# Nanobody mutations against a bifunctional nuclease family protein

The target is a bacterial bifunctional nuclease family protein.

Target sequence: MPEEYEDPEGNEDLDQPPPFFPKEEGLGLDEPKETTLLEVRVEGVFEDVSNGPTSRFVIVSDEIGRKVPIAIGGFESRAILEAMEGVRPDRPMTHDLVRNIMERLGASLERVAIDDLWNTVYYAKLVLSSDSLDEEILIDARPSDAIALALRFNAPIYMSDAILEQGIEEE

Starting nanobody, with both chains numbered sequentially: QVQLVESGGGLVRTGGSLRLSCAASGSLSLFRLFKWYRQAPGLQREWIATILTPDYKKYASSVEGRFTGSRENEETVYLYLNNLEPEDTAVYYCEVINILTKERYWGQGTQVTVSS

Predicted starting complex, target first:
């Protein structure tokens, strides 16, 4: 029941993926021609801790130096930083649990892909494999969670060229 | 150097409206996070809005529903102040932050005075 989920001030929460995520993967007719995916690396996290709520962004870049910030929440920011620094907290984080569950089920994260759904509202797909299935499994995810998992699996992260062209390298 | 100029303040009656403007110029990179603050006499500066993109905006609970921010281009943000009350009387400040370089800039502020 999404009634309790409806925020009184409207739809300013960009962390939530749109409800109509799945479909085109089953067809694949125009997939290779519409989107060019380029590998990106996580540069780090920017946090603005000044007076007011903290704003957090993960910064990714491609091999020619184009950089894109992705807005993220506090839990995802911690998960990303811990994976980058190799820090293991005493309690398992959600993303560590997800990795453990996947490994126990014989699944692996092959890659993640980030694309633009609606003008600066990004979404991600996790591409999983399993020894028990012939086909790759696609799971919709927030970009922040996809990045956190990709770092834990050492899986490549891809981003559409369309997003990267909006991002401009510094100086 | 980055130059920030707030404008649009003034004297307005209770229930009135104003549009504040924050114009940032200079050699900033593309990713500018804009924030609005206000400071009433004798009080601490209060955060009121954060604006990055047309779809990334956050507001303090004290102004949510009455104030609306918009970003019309990479250099200019507006803050629309509606249904103003005397308690909204303050100097309003804009801050711009370059997310990539972490540099921060402030304007000199614009006075908003709401009369009874």
């Amino acid at each position: 029941m999404p009634e309790e989920y409806e925020d009184p001030e409207g739809n300013e929460d960009l962390d939530q993926p749109p409800p109509f995520f799945p479909k085109e993967e089953g067809l694949g007719l125009d997939e290779p021609k519409e989107t060019t995916l380029l590998e990106v690396r996580v540069e780090g996290v920017f946090e603005d801790v000044s007076n007011g709520p903290t704003s957090r962004f993960v910064i990714v870049s491609d091999e020619i130096g184009r950089k894109v910030p992705i807005a993220i929440g506090g839990f995802e920011s911690r998960a990303i930083l811990e994976a980058m620094e190799g820090v293991r907290p005493d309690r398992p984080m959600t993303h560590d649990l997800v990795r453990n569950i996947m490994e126990r089920l014989g699944a692996s994260l092959e890659r993640v892909a980030i694309d633009d759904l609606w003008n600066t509202v990004y979404y991600a797909k996790l591409v999983l494999s399993s020894d028990s299935l012939d086909e790759e499994i696609l799971i919709d995810a927030r970009p922040s969670d996809a990045i956190a998992l990709a770092l834990r699996f050492n899986a490549p992260i891809y981003m559409s060229d369309a997003i990267l062209e909006q991002g401009i390298e510094e100086e | 150097q980055v130059q920030l100029v707030e404008s649009g303040g003034g004297l307005v009656r209770t229930g009135g409206s104003l549009r504040l403007s924050c114009a940032a110029s200079g050699s900033l990179s593309l990713f500018r996070l804009f924030k609005w603050y206000r400071q009433a006499p004798g009080l601490q500066r209060e955060w009121i809005a954060t604006i990055l993109t047309p779809d990334y905006k956050k507001y303090a609970s004290s102004v949510e529903g009455r104030f609306t921010g918009s970003r019309e281009n990479e250099e200019t943000v507006y803050l629309y102040l509606n249904n103003l009350e005397p308690e909204d009387t303050a100097v309003y400040y804009c801050e711009v932050i370059n997310i990539l370089t972490k540099e921060r800039y402030w304007g000199q502020g614009t006075q908003v005075t709401v009369s009874s």

All structures and outcomes here are computed predictions, not laboratory measurements.

## Tyrosine 56 to methionine, isoleucine 99 to tryptophan

Problem: How do these CDR2 and CDR3 mutations affect the starting nanobody?

Solution: Predicted binding is greatly reduced. Originally, binder Tyr56 rests against target Phe57 and Ala71, and binder Ile99 against target Phe46 and Ile59. The variant cannot be placed reliably, so its contacts are unknown.

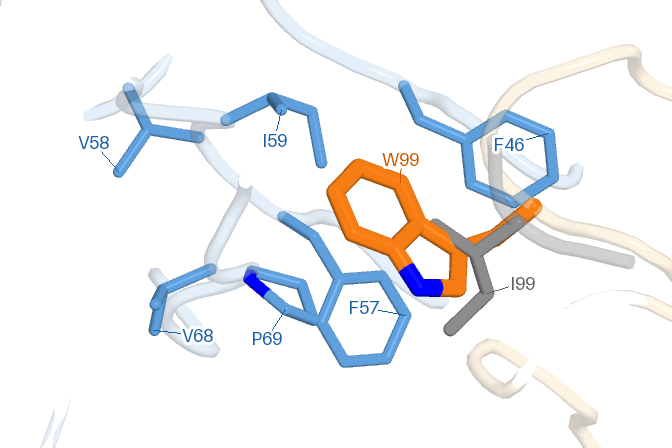
Isoleucine 99 to tryptophan, overlaid on the earlier pose near target Phe46 and Ile59 (old side chain gray, new orange, target blue). Only one of the repeated predictions is pictured each time, with dashes for its possible hydrogen bonds; the text follows the consensus of the predictions, so the two can differ.

## Threonine 53 to aspartate, lysine 57 to threonine

Problem: What follows from making CDR2 more negative?

Solution: Predicted affinity decreases. Neither position holds the target firmly before or after. The effect may be indirect, as binder Tyr56 and Ile97 lose target Ala71 and Phe46, respectively.

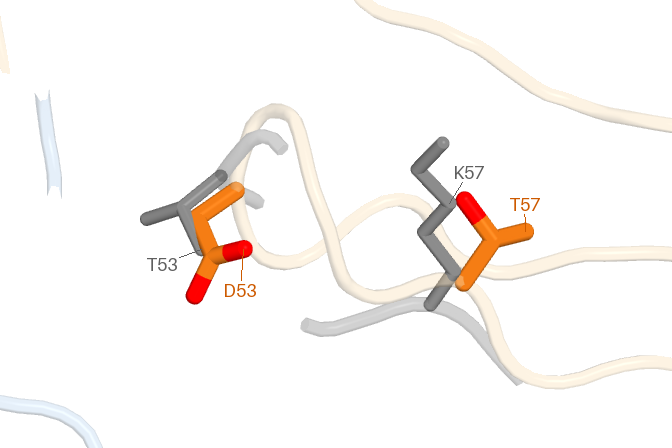
Threonine 53 to aspartate and lysine 57 to threonine, with the old binder overlaid on the new pose.

## Tyrosine 56 to glycine, leucine 100 to phenylalanine

Problem: What if CDR2 loses a ring and CDR3 gains one?

Solution: The pair is predicted to weaken binding. Binder Tyr56 originally meets target Phe57 and Ala71, while binder Leu100 meets target Ile59 and Lys67. With no dependable pose for the variant, the cause stays open.

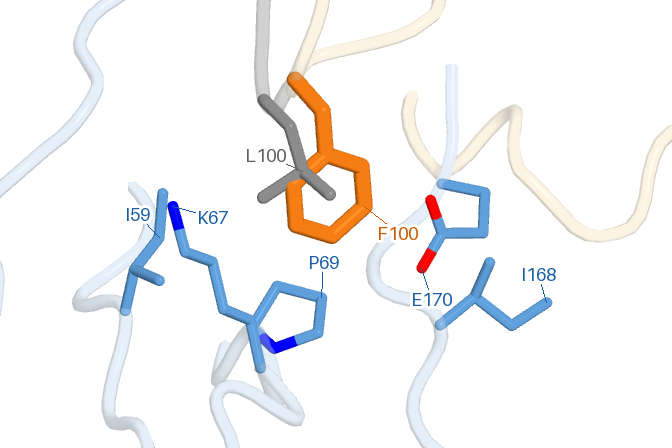
Leucine 100 to phenylalanine, near target Ile59 and Lys67.

## Aspartate 55 to tyrosine, glutamate 95 to aspartate

Problem: How does changing these CDR2 and CDR3 acids play out?

Solution: Predicted binding is essentially unchanged, consistent with neither position making a lasting contact before or after. The starting nanobody remains the current lead.

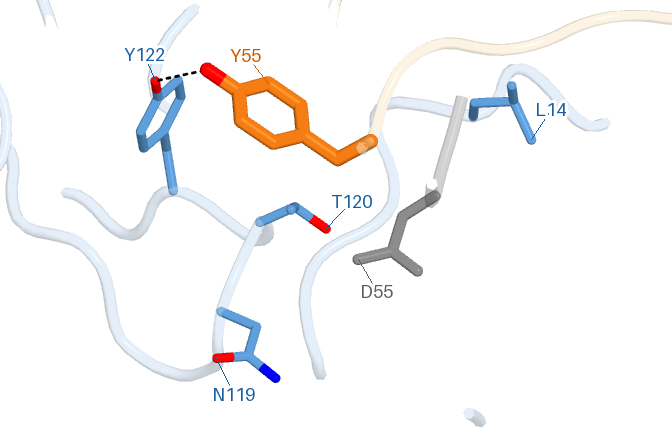
Aspartate 55 to tyrosine, near target Asn119 and Thr120.

## Leucine 28 to asparagine, arginine 104 to tyrosine

Problem: What does this pair in CDR1 and CDR3 do?

Solution: Predicted binding is improved, and the variant becomes the current lead. Binder position 104 trades a salt bridge with target Asp48 for packing against Asp48 and Val49 and a hydrogen bond to the Val49 backbone. Binder Glu95 takes over from Lys35 in hydrogen bonding to target Ser50. Binder position 28 stays unengaged, so tyrosine is the likelier contributor, though this variant does not isolate it.

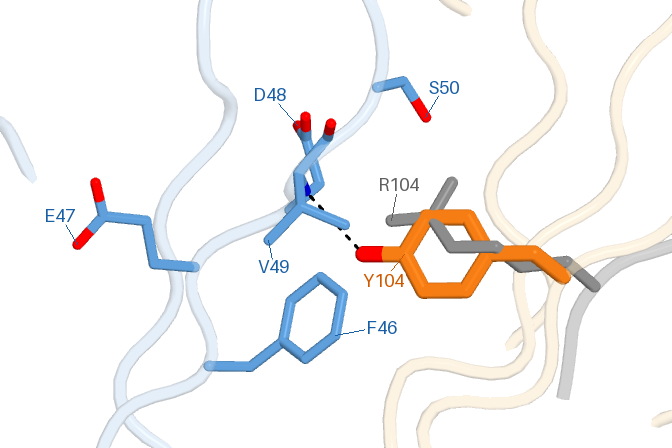
Arginine 104 to tyrosine, near target Asp48, Val49 and Ser50.

## Leucine 30 to arginine

Problem: How does a positive charge fare at this CDR1 position?

Solution: Predicted affinity increases, and the mutation is kept. Binder Leu30 only grazes target Ile168, whereas arginine lies against target Gln166 and hydrogen bonds to its backbone. A long side chain tipped with hydrogen bond donors plausibly suits this polar spot.

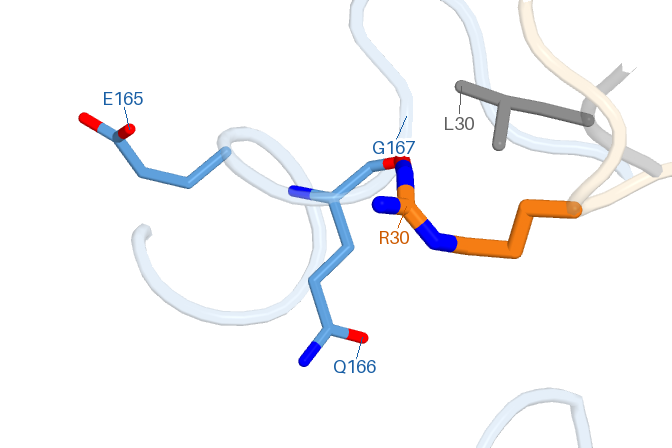
Leucine 30 to arginine near target Gln166, with the old binder overlaid on the new pose.

## Tyrosine 104 to isoleucine

Problem: What happens with a branched hydrocarbon at this CDR3 site?

Solution: Predicted binding is sharply reduced. The packing and backbone hydrogen bond with target Val49 disappear, as does the bond from binder Glu95 to target Ser50. Isoleucine finds no stable partner, probably because it lacks tyrosine's reach and hydroxyl.

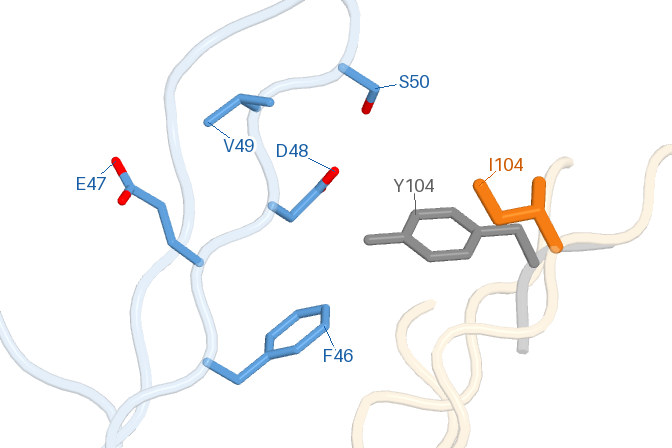
Tyrosine 104 to isoleucine, near target Asp48 and Val49.

## Lysine 35 to histidine

Problem: How does an imidazole compare with an amine here in CDR1?

Solution: It is predicted to impair binding severely. Binder Lys35 forms a salt bridge with target Asp48; histidine instead hydrogen bonds to target Asp48 and Serkeep50 in a shifted pose. Shorter and mostly neutral, it apparently cannot replace the charge pair.

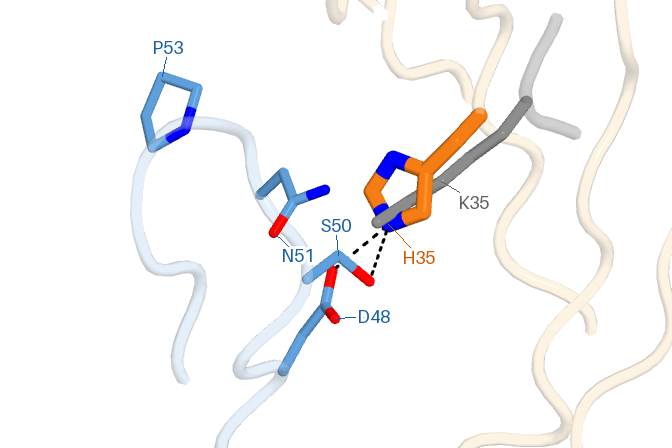
Lysine 35 to histidine, near target Asp48 and Ser50.

## Lysine 102 to tyrosine

Problem: What does another aromatic ring do in CDR3?

Solution: Predicted affinity decreases. Both side chains lean on target Phe46, so the contacts do not explain the difference.

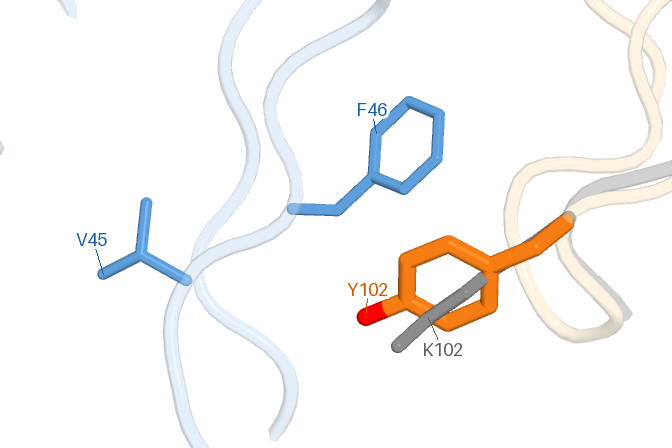
Lysine 102 to tyrosine, near target Val45 and Phe46.

## Isoleucine 99 to phenylalanine

Problem: What comes of enlarging this hydrophobic CDR3 residue?

Solution: Predicted binding is greatly reduced. Phenylalanine keeps target Phe46 and Pro69 but exchanges Phe57 for Ile59. The nanobody shifts, its Arg30 stops packing against target Gln166, and its Tyr104 loses the bond to target Val49. The added bulk may push these contacts apart.

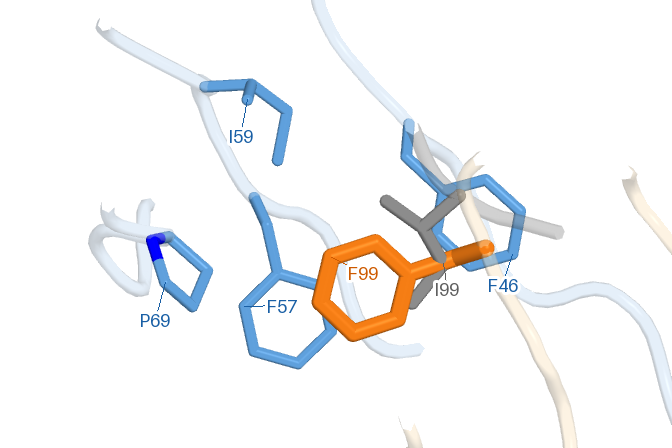
Isoleucine 99 to phenylalanine, among target Phe46, Phe57, Ile59 and Pro69.

## Proline 54 to asparagine, lysine 58 to serine

Problem: How do two small polar residues fare in CDR2?

Solution: They are predicted to strengthen binding, and both join the current lead. Binder Lys58 merely brushes target Thr54, and neither new residue makes a lasting contact. The pose moves, separating binder Asp55 from target Val121 and breaking the bond from binder Tyr56 to target Ser55. These contacts leave the gain unexplained.

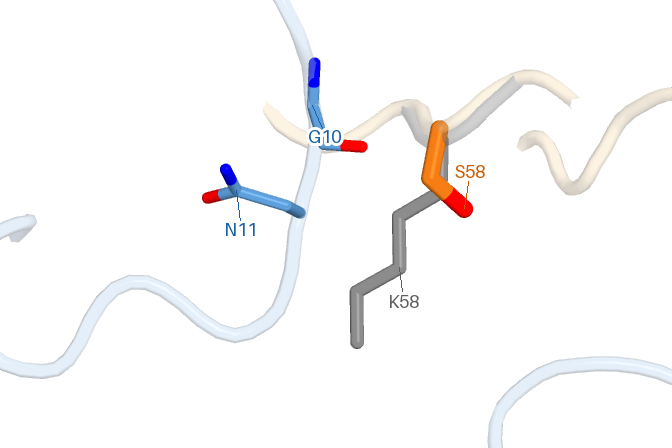
Lysine 58 to serine near target Gly10 and Asn11, with the old binder overlaid on the new pose.

## Lysine 102 to glutamate, tyrosine 104 to arginine

Problem: What results from rearranging the charges in CDR3?

Solution: Predicted affinity decreases steeply. Binder position 102 still touches target Phe46. Binder Arg104 forms a salt bridge with target Asp48 and bonds to Ser50, but gives up Val49. As the pose shifts, binder Tyr37 and Glu95 lose their hydrogen bonds to the same target loop. Either mutation could be responsible.

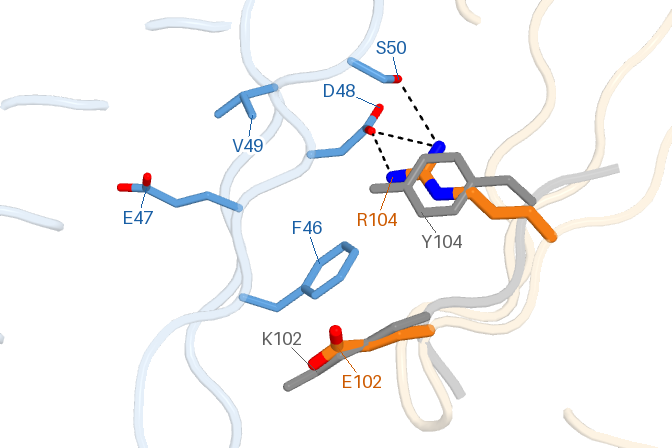
Lysine 102 to glutamate and tyrosine 104 to arginine, near target Phe46 and Asp48.

## Phenylalanine 31 to methionine, leucine 33 to isoleucine

Problem: What is the effect of these hydrophobic exchanges in CDR1?

Solution: They are predicted to weaken binding greatly. Binder Phe31 spans target Phe21, Val68, Pro69 and Gly167; in a shifted pose, methionine meets target Ile59, Lys67 and Pro69. Binder position 33 keeps target Phe57, which points to the missing ring without proving it responsible.

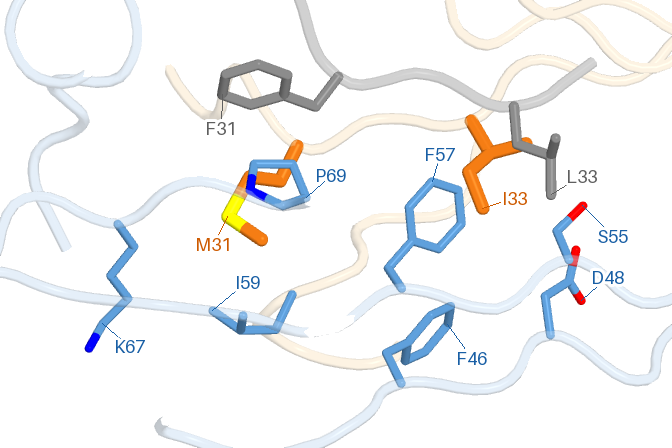
Phenylalanine 31 to methionine and leucine 33 to isoleucine, near target Phe57 and Pro69.

## Arginine 30 to phenylalanine, leucine 33 to histidine

Problem: What happens when CDR1 gains two rings?

Solution: Predicted binding is strongly reduced. Binder Phe30 keeps target Gln166 and adds Gly167, while binder position 33 leaves target Phe57 to hydrogen bond with Asp48. The pose shifts, and binder Glu95 and Tyr104 lose their bonds to target Ser50 and Val49, perhaps outweighing the new contacts.

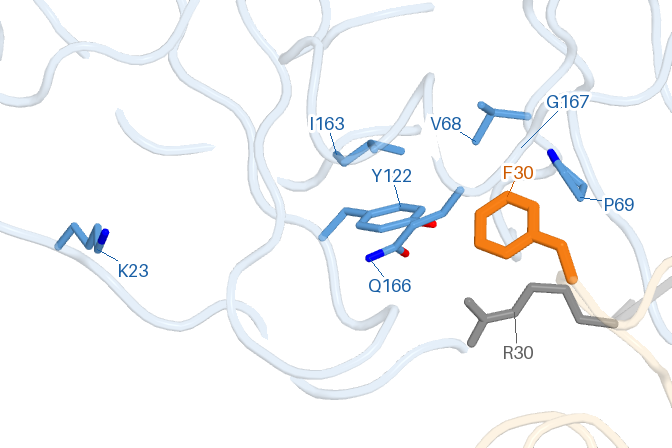
Arginine 30 to phenylalanine, near target Gln166 and Gly167.

## Leucine 52 to valine, isoleucine 97 to valine

Problem: How do smaller side chains fare at these CDR2 and CDR3 sites?

Solution: Predicted affinity decreases sharply. Binder position 52 retains target Phe57 but loses Pro19 and Phe21. Binder position 97, formerly against target Phe46 and Asp48, now only skims Asp48, and the pose shifts. One or both valines are probably too short.

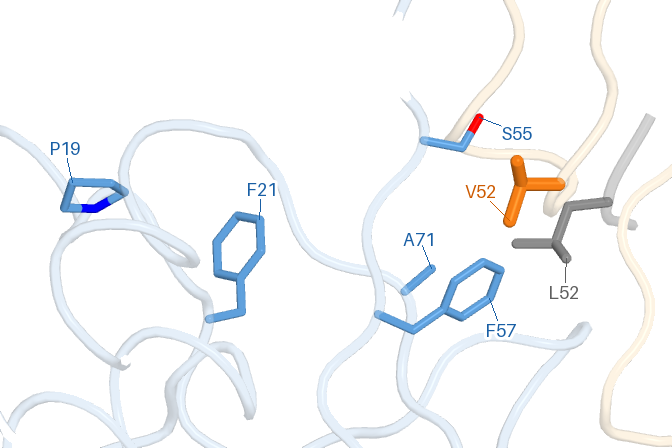
Leucine 52 to valine, near target Pro19, Phe21 and Phe57.

## Isoleucine 99 to valine

Problem: What does removing one carbon from this CDR3 residue do?

Solution: It is predicted to impair binding. Valine keeps target Phe46, Phe57 and Pro69 but loses Phe21 as the pose moves. Since phenylalanine also fares worse, this hydrophobic site seems to suit isoleucine's size and shape.

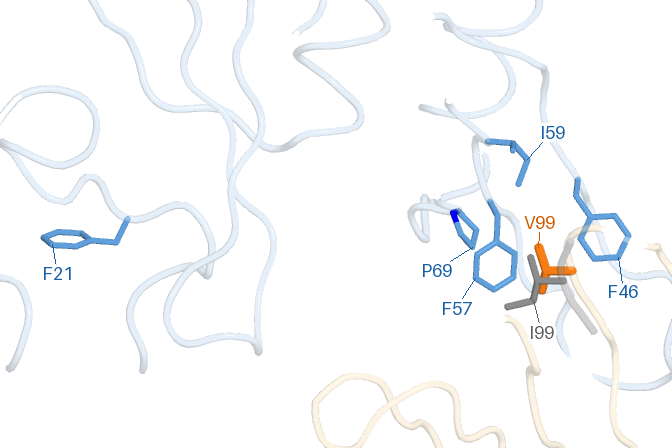
Isoleucine 99 to valine, among target Phe21, Phe46 and Phe57.

## Tyrosine 56 to glutamate, lysine 57 to threonine

Problem: How does this neighboring CDR2 pair compare with the current lead?

Solution: Predicted binding is reduced. Binder Tyr56 sits against target Pro19 and Ala71, whereas glutamate scarcely reaches target Leu14 and Gln16 in an altered pose. Binder position 57 stays unengaged. Lost ring packing is a plausible cause, though the threonine also appears in an earlier unfavorable pair.

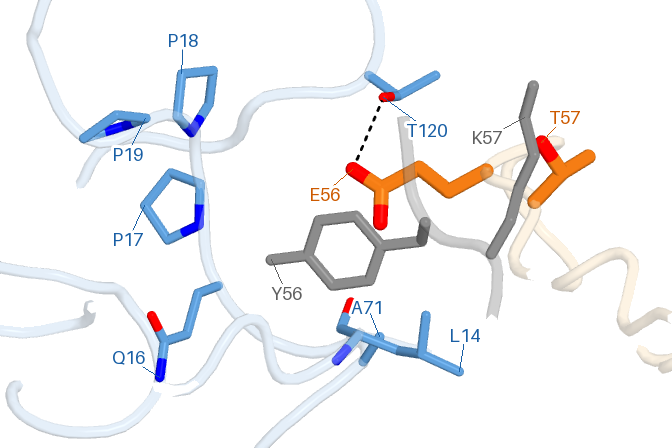
Tyrosine 56 to glutamate and lysine 57 to threonine, near target Pro19 and Ala71.

## Arginine 30 to tryptophan, phenylalanine 31 to tryptophan

Problem: What do adjacent tryptophans do in CDR1?

Solution: They are predicted to weaken binding severely. Binder position 30 leaves target Gln166 and only grazes Gly167 and Ile168. Binder position 31 keeps target Pro69 but loses Phe21, Val68 and Gly167. The larger rings may fit poorly, though their separate effects are unknown.

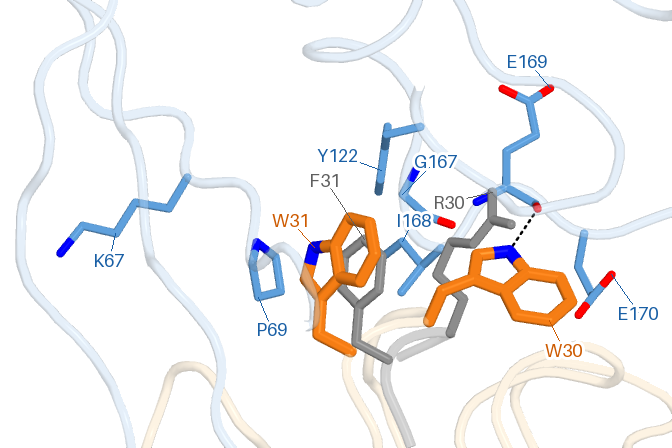
Arginine 30 to tryptophan and phenylalanine 31 to tryptophan, near target Pro69 and Gly167.

## The final design and what the predictions favor

The best design combines leucine 28 to asparagine, leucine 30 to arginine, proline 54 to asparagine, lysine 58 to serine and arginine 104 to tyrosine. Its predicted binding is greatly improved over the start, with a confidently modelled interface.

Final sequence: QVQLVESGGGLVRTGGSLRLSCAASGSNSRFRLFKWYRQAPGLQREWIATILTNDYKSYASSVEGRFTGSRENEETVYLYLNNLEPEDTAVYYCEVINILTKEYYWGQGTQVTVSS

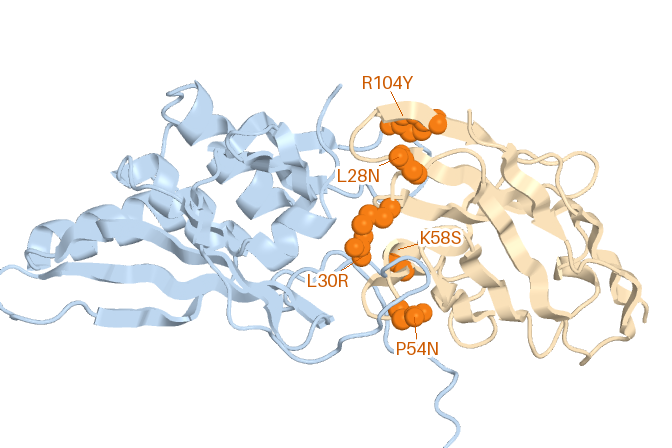
The final complex, with the target pale blue, the binder pale orange and the changed side chains as orange spheres.

The predictions favor closely fitted hydrophobic side chains over target Phe21, Phe46, Phe57, Ile59 and Pro69, supplied by binder Phe31, Leu33, Leu52, Ile97, Ile99 and Leu100. Binder Tyr56 extends this packing to target Pro19 and Ala71. The evidence is clearest for binder Ile99, since the others change only in pairs.

Along target Asp48 to Asn51, they favor polar partners on the binder: a positive Lys35, the ring and hydroxyl of Tyr104, and hydrogen bonds from Tyr37 and Glu95. They also prefer binder Arg30 beside target Gln166, and lysine over tyrosine at binder position 102.

The predictions disfavor enlarging or trimming the binder's fitted hydrophobic residues, giving up its Lys35 salt bridge, or sacrificing its hydrogen bond to the backbone of target Val49.